# Side-chain swaps in a minibinder against a bacterial ATPase domain protein

The target is a bacterial histidine kinase/HSP90-like ATPase domain-containing protein.

Target sequence: MYQLLPALRGESGLDRVVESTVAEFQRTSEIPVRLTIGGSAASVPITVTIGLHNILQRRLSDILNSSTATEVEVDLTIEAGNISLSVSDDGVEDPVNGQMDTERQLAGELGAHIEIVGSHGSGTRMVVGLPIETNGGNLDQTGDN

Starting binder sequence: SREELKRELERLAKEFREIVEKYPGEPISESDYYMFDLISREYRIAIETGSDKELEQLIRFLKDYIEYLIEKLEKAARQ

The two are predicted to dock like this:
Amino acid sequence: MYQLLPALRGESGLDRVVESTVAEFQRTSEIPVRLTIGGSAASVPITVTIGLHNILQRRLSDILNSSTATEVEVDLTIEAGNISLSVSDDGVEDPVNGQMDTERQLAGELGAHIEIVGSHGSGTRMVVGLPIETNGGNLDQTGDN
Amino acid sequence: SREELKRELERLAKEFREIVEKYPGEPISESDYYMFDLISREYRIAIETGSDKELEQLIRFLKDYIEYLIEKLEKAARQ
């Protein structure tokens, strides 16, 4: 999918940041990325945008350094009251747990929940979930969980 | 104090600009230029409307990003 030129868009946000970061990763790594973005980034504060970008960038850098992945999926979902960013890859033959300590620290500083799941030979999935304040009433409504 | 947070954020924004302007091109990526443009345009809005806590978070994330850029530059210089 082609990205629009910056001049045509006028403003930038988390969705554009993620698109640009993924596009650069594909170009430099030659690893295809399936990217899905849902929702609107219009209300996402810049601090959240930078924080999520830093987490994404560090995860993609880790994947590139391991050089074992053949495919990556990135999913950004922005809903009322919550942002979810996930990065999955099919490569990681050796879990590099120490390197993901940085992602955990960044997520904690952002106030985000992070979950990292992997099994031997099956790849790794990182999921970052962040509650966001919206201009509405049900800011803490997340169901029973 | 809030004045100290504002000075630190302005210092970091200037450092980011200096890095991007001094080292045009690889390893500075298109996404880095995009983030530079976003930060350059919006950090003043954050100063005007954000809480001290939000400014402290922004400062920390910008420091981390700058460290990442410096690490990329150092790696590229070593080949």

All structures and binding outcomes here are computed predictions, untested by experiment.

## P24L

P24 lies in a binder loop and has no lasting contact with the target. Variant P24L has lower predicted affinity than the starting sequence, which remains the working design. Leucine finds no partner either, although binder Y33 now meets target Y2. The contacts do not explain the loss; proline's rigidity may help shape the loop.

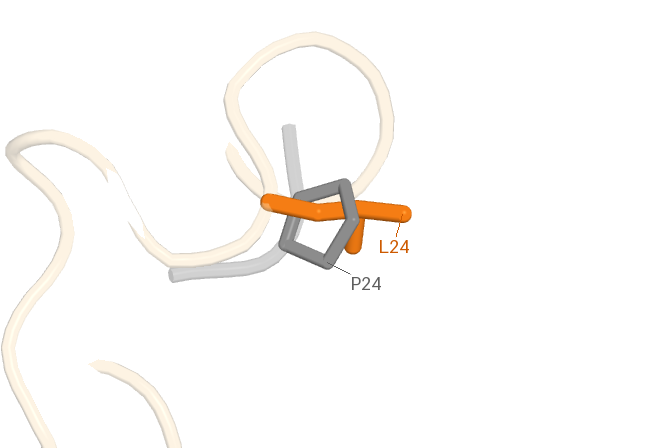
P24L has no target residue near enough to draw; close-ups show old side chains in gray, new ones in orange and target residues in blue. Throughout, dashed lines are the polar contacts of just the one model drawn; a bond that most other predictions lack is treated as absent in the text.

## L38F

L38, in the binder's second helix, only grazes target V17, I46 and T49. When L38F is introduced, the modelled complex is tighter. Phenylalanine rests against target I46 and T49, and binder L58 also reaches I46. The larger ring probably fills space that leucine leaves open. L38F joins the working design.

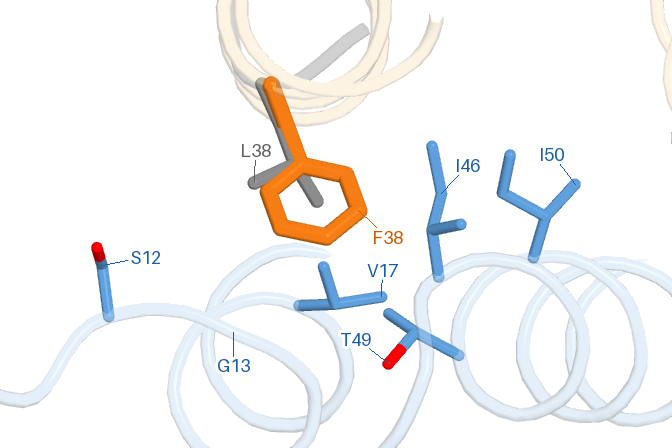
L38F beside target V17, I46, T49 and I50.

## R41E/L58A

Binder R41, in the second helix, brushes target S12, while L58, in the third, lies against target I46 and T47. With R41E/L58A, the binder is predicted to bind far less tightly, and both swaps are dropped. No reliable bound arrangement emerges. Lost nonpolar bulk or the reversed charge could be responsible, but their effects cannot be separated.

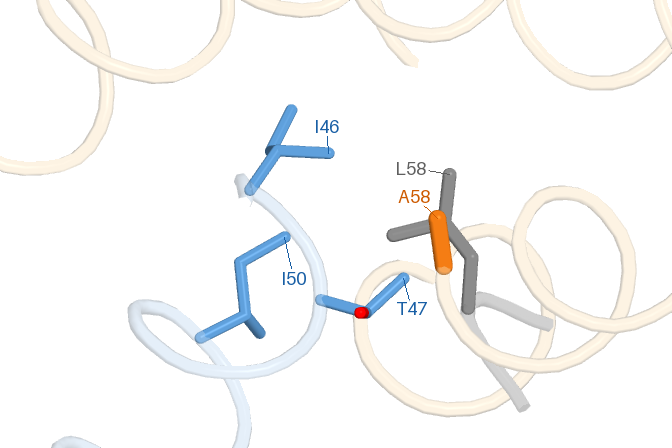
L58A with target I46, T47 and I50.

## Q57R/F61Y

In the binder's third helix, Q57 hydrogen-bonds to the backbone of target E109, and F61 nestles among target T47, I50, G51, L106, E109 and L110. In the Q57R/F61Y variant, the predicted interaction is greatly weakened, so neither swap stays.

Arginine loses the glutamine's hydrogen bond. Tyrosine bonds to the backbone of target E109 and L110 but leaves L106. Binder D64 also loses its salt bridge to target R58 and sits near the similarly charged E109. A hydroxyl may suit this largely nonpolar site poorly, though either swap could cause the loss.

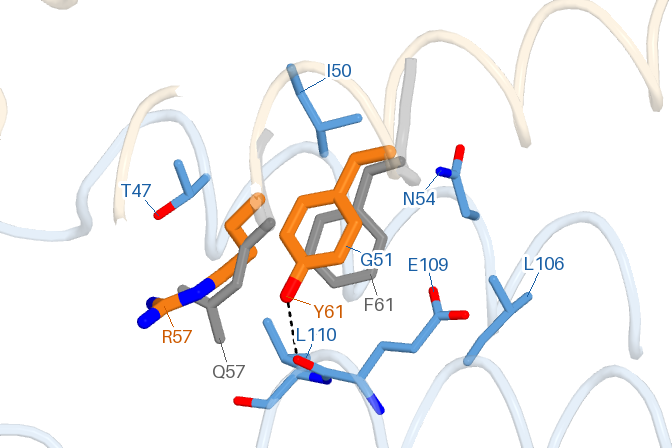
Q57R/F61Y among target T47, I50, L106, E109 and L110.

## Y34E

Y34, in the binder's second helix, lies across target S12, R16 and V17. Variant Y34E has lower computed affinity than the working design and is set aside. Glutamate retains only V17, and the salt bridge from binder D64 to target R58 disappears. Despite new contacts elsewhere, a small charged group seems a poor substitute for the ring's nonpolar surface.

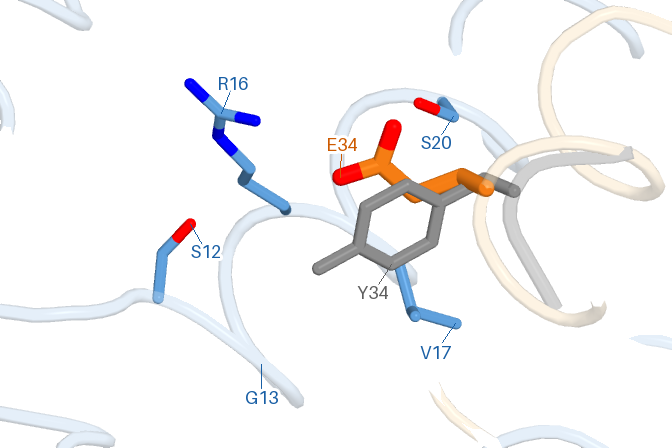
Y34E near target S12, R16 and V17.

## Y43N

Binder Y43, also in the second helix, makes only glancing contact with target I46. When Y43N is introduced, the predicted complex is weaker, so tyrosine stays. Asparagine touches I46 just as lightly, and binder Q57 gains contact with target T47. These contacts offer no clear explanation; the ring may support the binder's own fold.

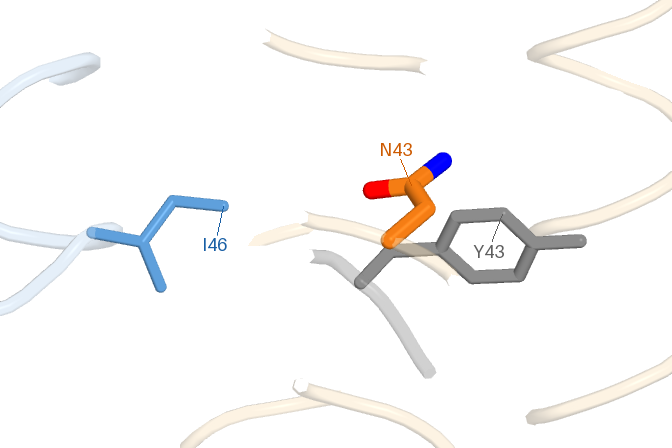
Y43N next to target I46.

## F38Q

Binder F38 covers target I46 and T49. With F38Q, the binder is expected to bind less tightly, and phenylalanine is retained. Glutamine keeps those partners and hydrogen-bonds to target T49 and the backbone of V44. However, the binder shifts, and its D64 loses the salt bridge to target R58. The new bonds apparently do not repay the loss of the ring.

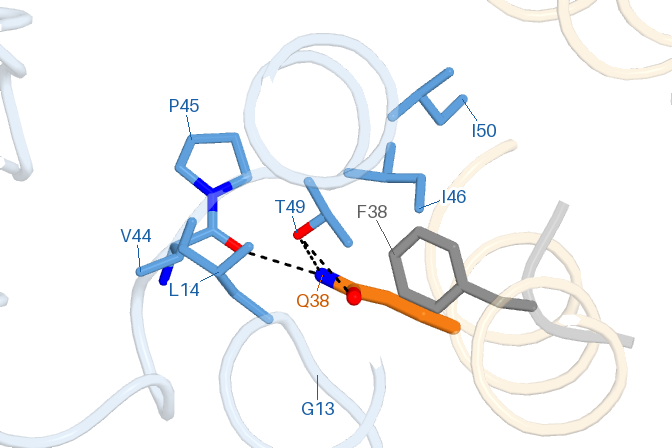
F38Q with target V44, I46 and T49.

## K75I

K75, late in the binder's third helix, just reaches target N65. In the K75I variant, the modelled interaction is greatly weakened, and the swap is discarded. Isoleucine has no stable partner, binder D64 parts from target R58 and L106, and binder Y68 also leaves R58. The faint original contact cannot explain so large an effect; the helix may settle differently.

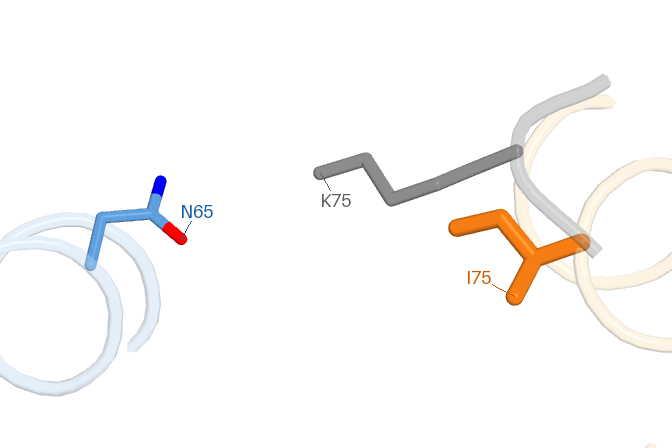
K75I alongside target N65.

## F38N

This design again replaces binder F38, the ring against target I46 and T49. Variant F38N has far lower predicted affinity and is not kept. Asparagine holds only I46, the binder shifts, and its third helix loses contacts with target R58 and L106. Polar like glutamine but shorter, asparagine probably fills this site even less well.

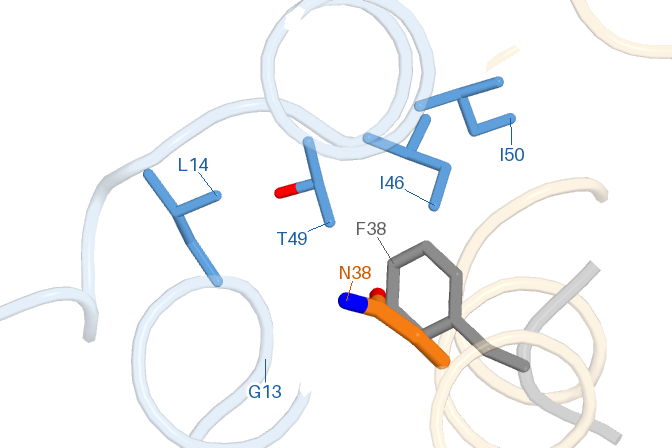
F38N beside target I46, T49 and I50.

## F61M

Binder F61 contacts target T47, I50, G51, L106, E109 and L110, with a backbone hydrogen bond to N54. When F61M is introduced, the computed complex is tighter. Methionine gives up T47 and L106 but keeps the rest. Added contacts therefore cannot explain the gain; a flexible nonpolar chain may fit between the target helices more comfortably than a rigid ring. The working design is now L38F/F61M.

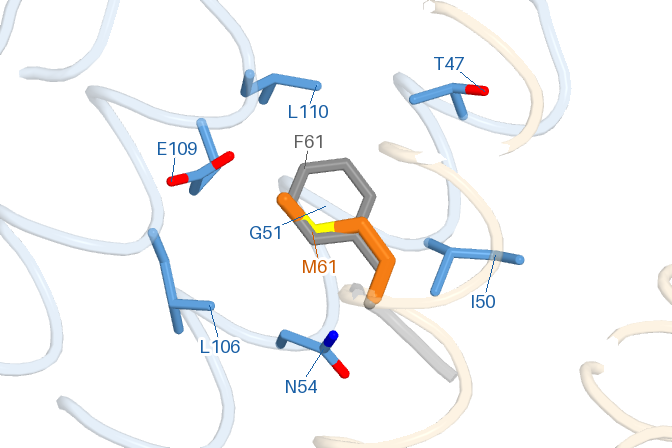
F61M among target I50, G51, N54, E109 and L110.

## R41H

Binder R41 now skims target E11. With R41H, the binder is predicted to bind about as tightly, and the working design is unchanged. Histidine makes no persistent contact, while binder D32 and K75 gain hydrogen bonds to target Q57 and N65, respectively. Arginine's positive charge seems dispensable here.

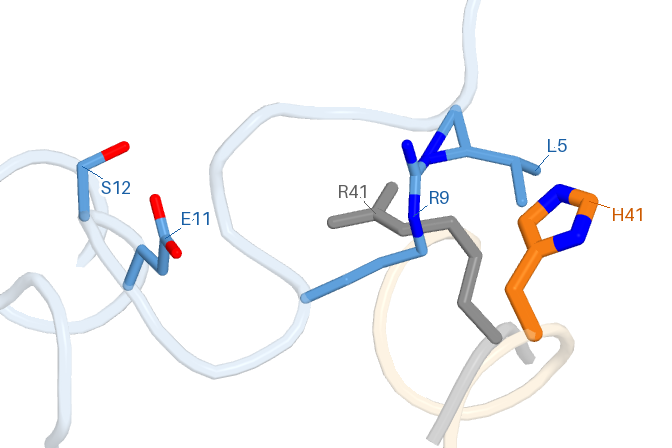
R41H near target R9, E11 and S12.

## Y33E

Y33, in the binder's second helix, leans on target Y2. In the Y33E variant, the predicted interaction is preserved, but without a gain the swap is not adopted. Glutamate has no lasting partner, which suggests that this contact near the target's chain end contributes little.

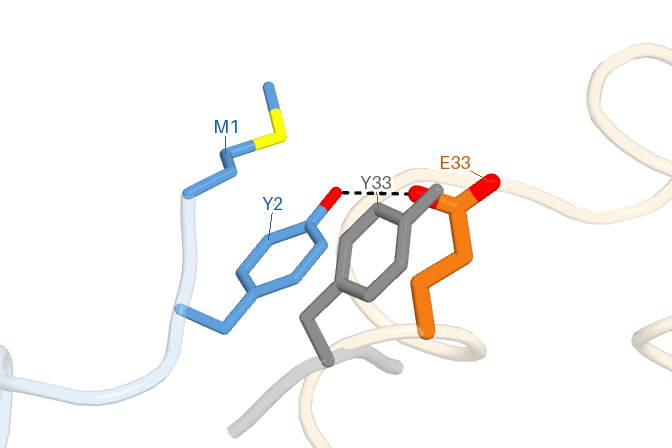
Y33E with target M1 and Y2.

## I39T/E71K

Binder I39, in the second helix, rests on target I50; binder E71, in the third, grazes target R58. Variant I39T/E71K has similar computed affinity and is not carried forward. Threonine contacts target I46 and I50, lysine finds no steady partner, and binder Y68 hydrogen-bonds to target Q57. Threonine's branched shape may stand in adequately for isoleucine.

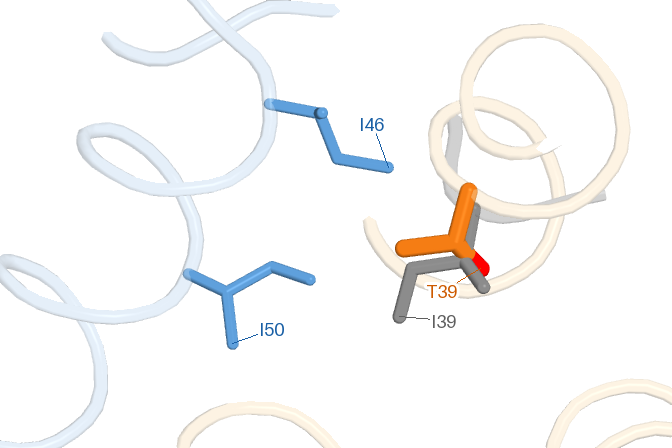
I39T beside target I46 and I50.

## Y34S

In the working design, binder Y34 now sits against target S20. When Y34S is introduced, the modelled complex is weaker, and the swap is dropped. Serine only brushes target L8, V17 and S20. As with glutamate, the likely cost is lost nonpolar bulk.

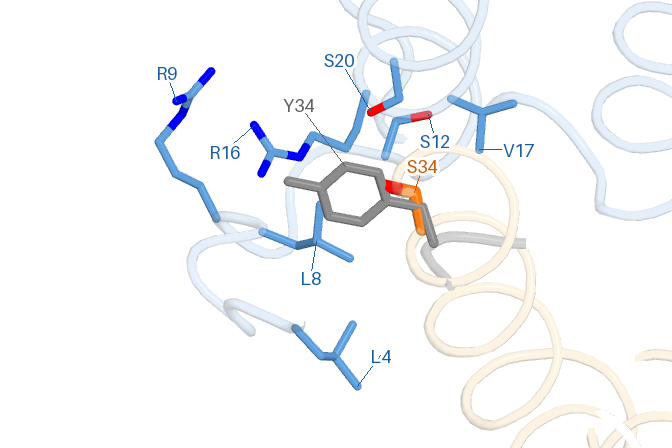
Y34S near target L8, V17 and S20.

## M35H

M35, in the binder's second helix, lies among target V17, I50 and H53. With M35H, the binder is predicted to bind far less tightly, so methionine remains. Histidine keeps those partners, adds target T49 and hydrogen-bonds to H53, so the contacts alone do not explain the loss. A rigid ring may fit poorly where a flexible chain can adapt.

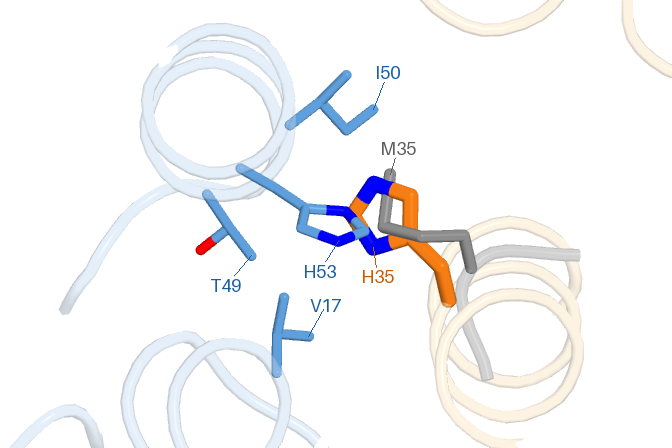
M35H among target V17, T49, I50 and H53.

## Y34F/R41N

Binder Y34 contacts target S20, and binder R41 lightly touches target E11. In the Y34F/R41N variant, the computed interaction is about as strong, and the working design stands. Phenylalanine keeps S20, while asparagine meets target R9. The tyrosine hydroxyl appears unnecessary, although the swaps could offset each other.

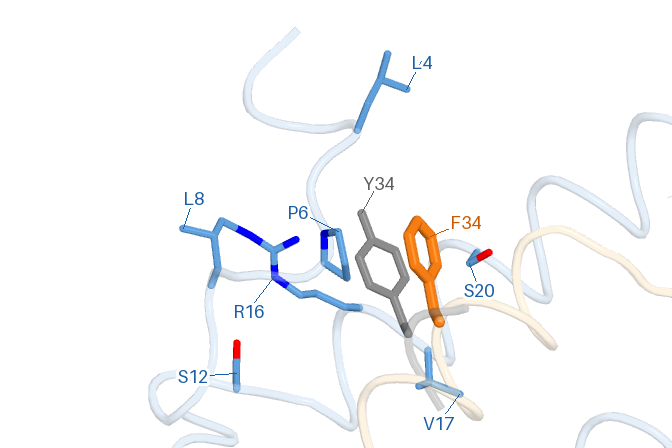
Y34F with target R16, V17 and S20.

## Y34L/D64I

Binder Y34 rests on target S20, and binder D64, in the third helix, on target L106. Variant Y34L/D64I has higher predicted affinity, and both swaps enter the working design.

Leucine lies against target S12 and V17, with a backbone hydrogen bond to S12. Isoleucine meets target Q105 and L106, with a backbone hydrogen bond to R58. Binder S31 gains hydrogen bonds to target T21 and H53, and binder D32 to target Q57, while binder M61 leaves target I50. The nonpolar replacements may seat both helices better, but neither can be credited alone.

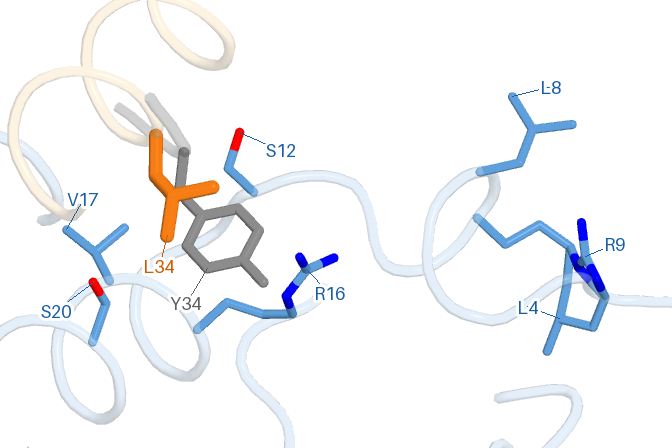
Y34L beside target S12, V17 and S20.

## F38L/I64E

Binder F38 now contacts target S12, G13, I46 and T49, while binder I64 engages target R58, Q105 and L106. When F38L/I64E is introduced, the predicted complex is about as tight, and neither swap is adopted.

Leucine keeps only I46 and T49. Glutamate retains L106 and hydrogen-bonds to Q105. Since phenylalanine outperforms leucine in the earlier comparison, this bond or adjustments elsewhere may compensate for the smaller side chain.

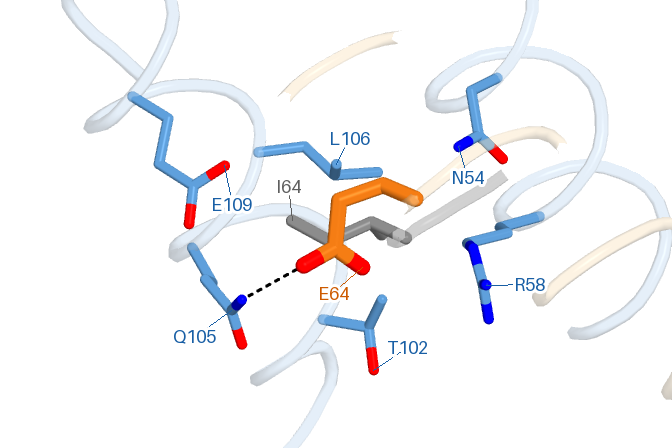
I64E near target R58, Q105 and L106.

## M35Q

Binder M35 touches target V17, T49, I50 and H53. With M35Q, the binder is expected to bind about as tightly, and methionine is kept. Glutamine loses V17 but lies against I50 and H53, hydrogen-bonding to H53 and the backbone of T49. The contrast with histidine suggests that a flexible, methionine-like shape matters more than strict hydrophobicity.

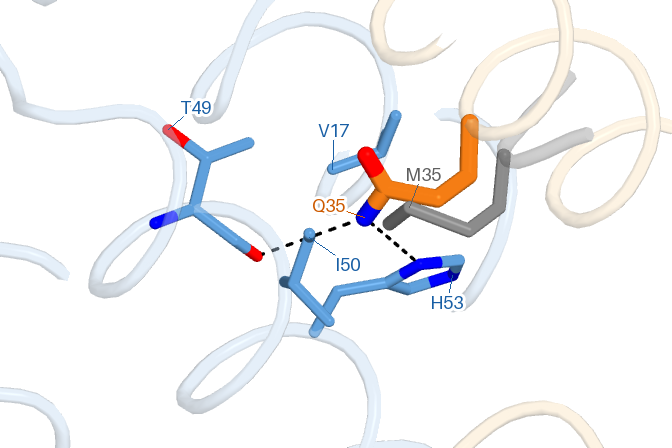
M35Q with target V17, T49, I50 and H53.

## Y34L/L38F/F61M/D64I

The best design overall carries Y34L/L38F/F61M/D64I. Its predicted binding is far better than that of the starting binder, and its interface is modelled with confidence.

Final binder sequence: SREELKRELERLAKEFREIVEKYPGEPISESDYLMFDFISREYRIAIETGSDKELEQLIRMLKIYIEYLIEKLEKAARQ

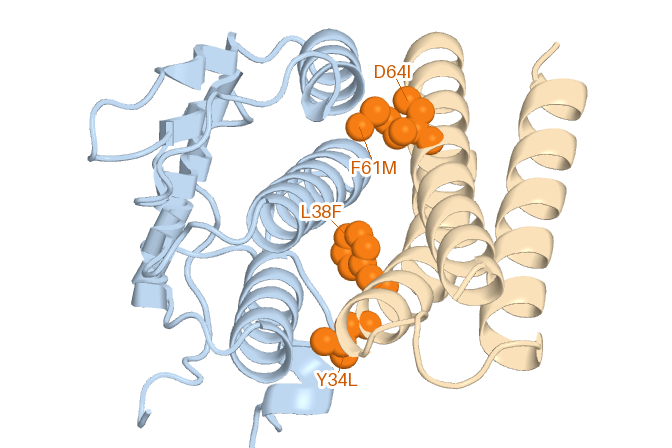
The whole final complex, with the target pale blue, the binder pale orange and the Y34L/L38F/F61M/D64I side chains as orange spheres.

The predictions favor a largely nonpolar face built from the binder's second and third helices. On the second, position 38 does best with phenylalanine against target I46 and T49. Position 35 suits a flexible methionine or glutamine beside target I50 and H53, and position 34 suits leucine or an aromatic ring near target V17 and S20.

On the third helix, the predictions favor methionine at 61 against target L106, E109 and L110. Position 64 accepts isoleucine or glutamate near target Q105 and L106, each tested only alongside another swap. Polar links surround this core, including binder S31 to target T21 and H53, binder Y65 to target H53 and Q57, and salt bridges from binder R60 and E71 to target E109 and R58, respectively.

In the binder, the predictions disfavor amides at 38, histidine at 35, serine or glutamate at 34, and the pairs R41E/L58A and Q57R/F61Y. They also favor retaining P24, Y43 and K75, despite their scant contact with the target. Across these designs, a side chain's fit appears a better guide to predicted binding than the hydrogen bonds it adds.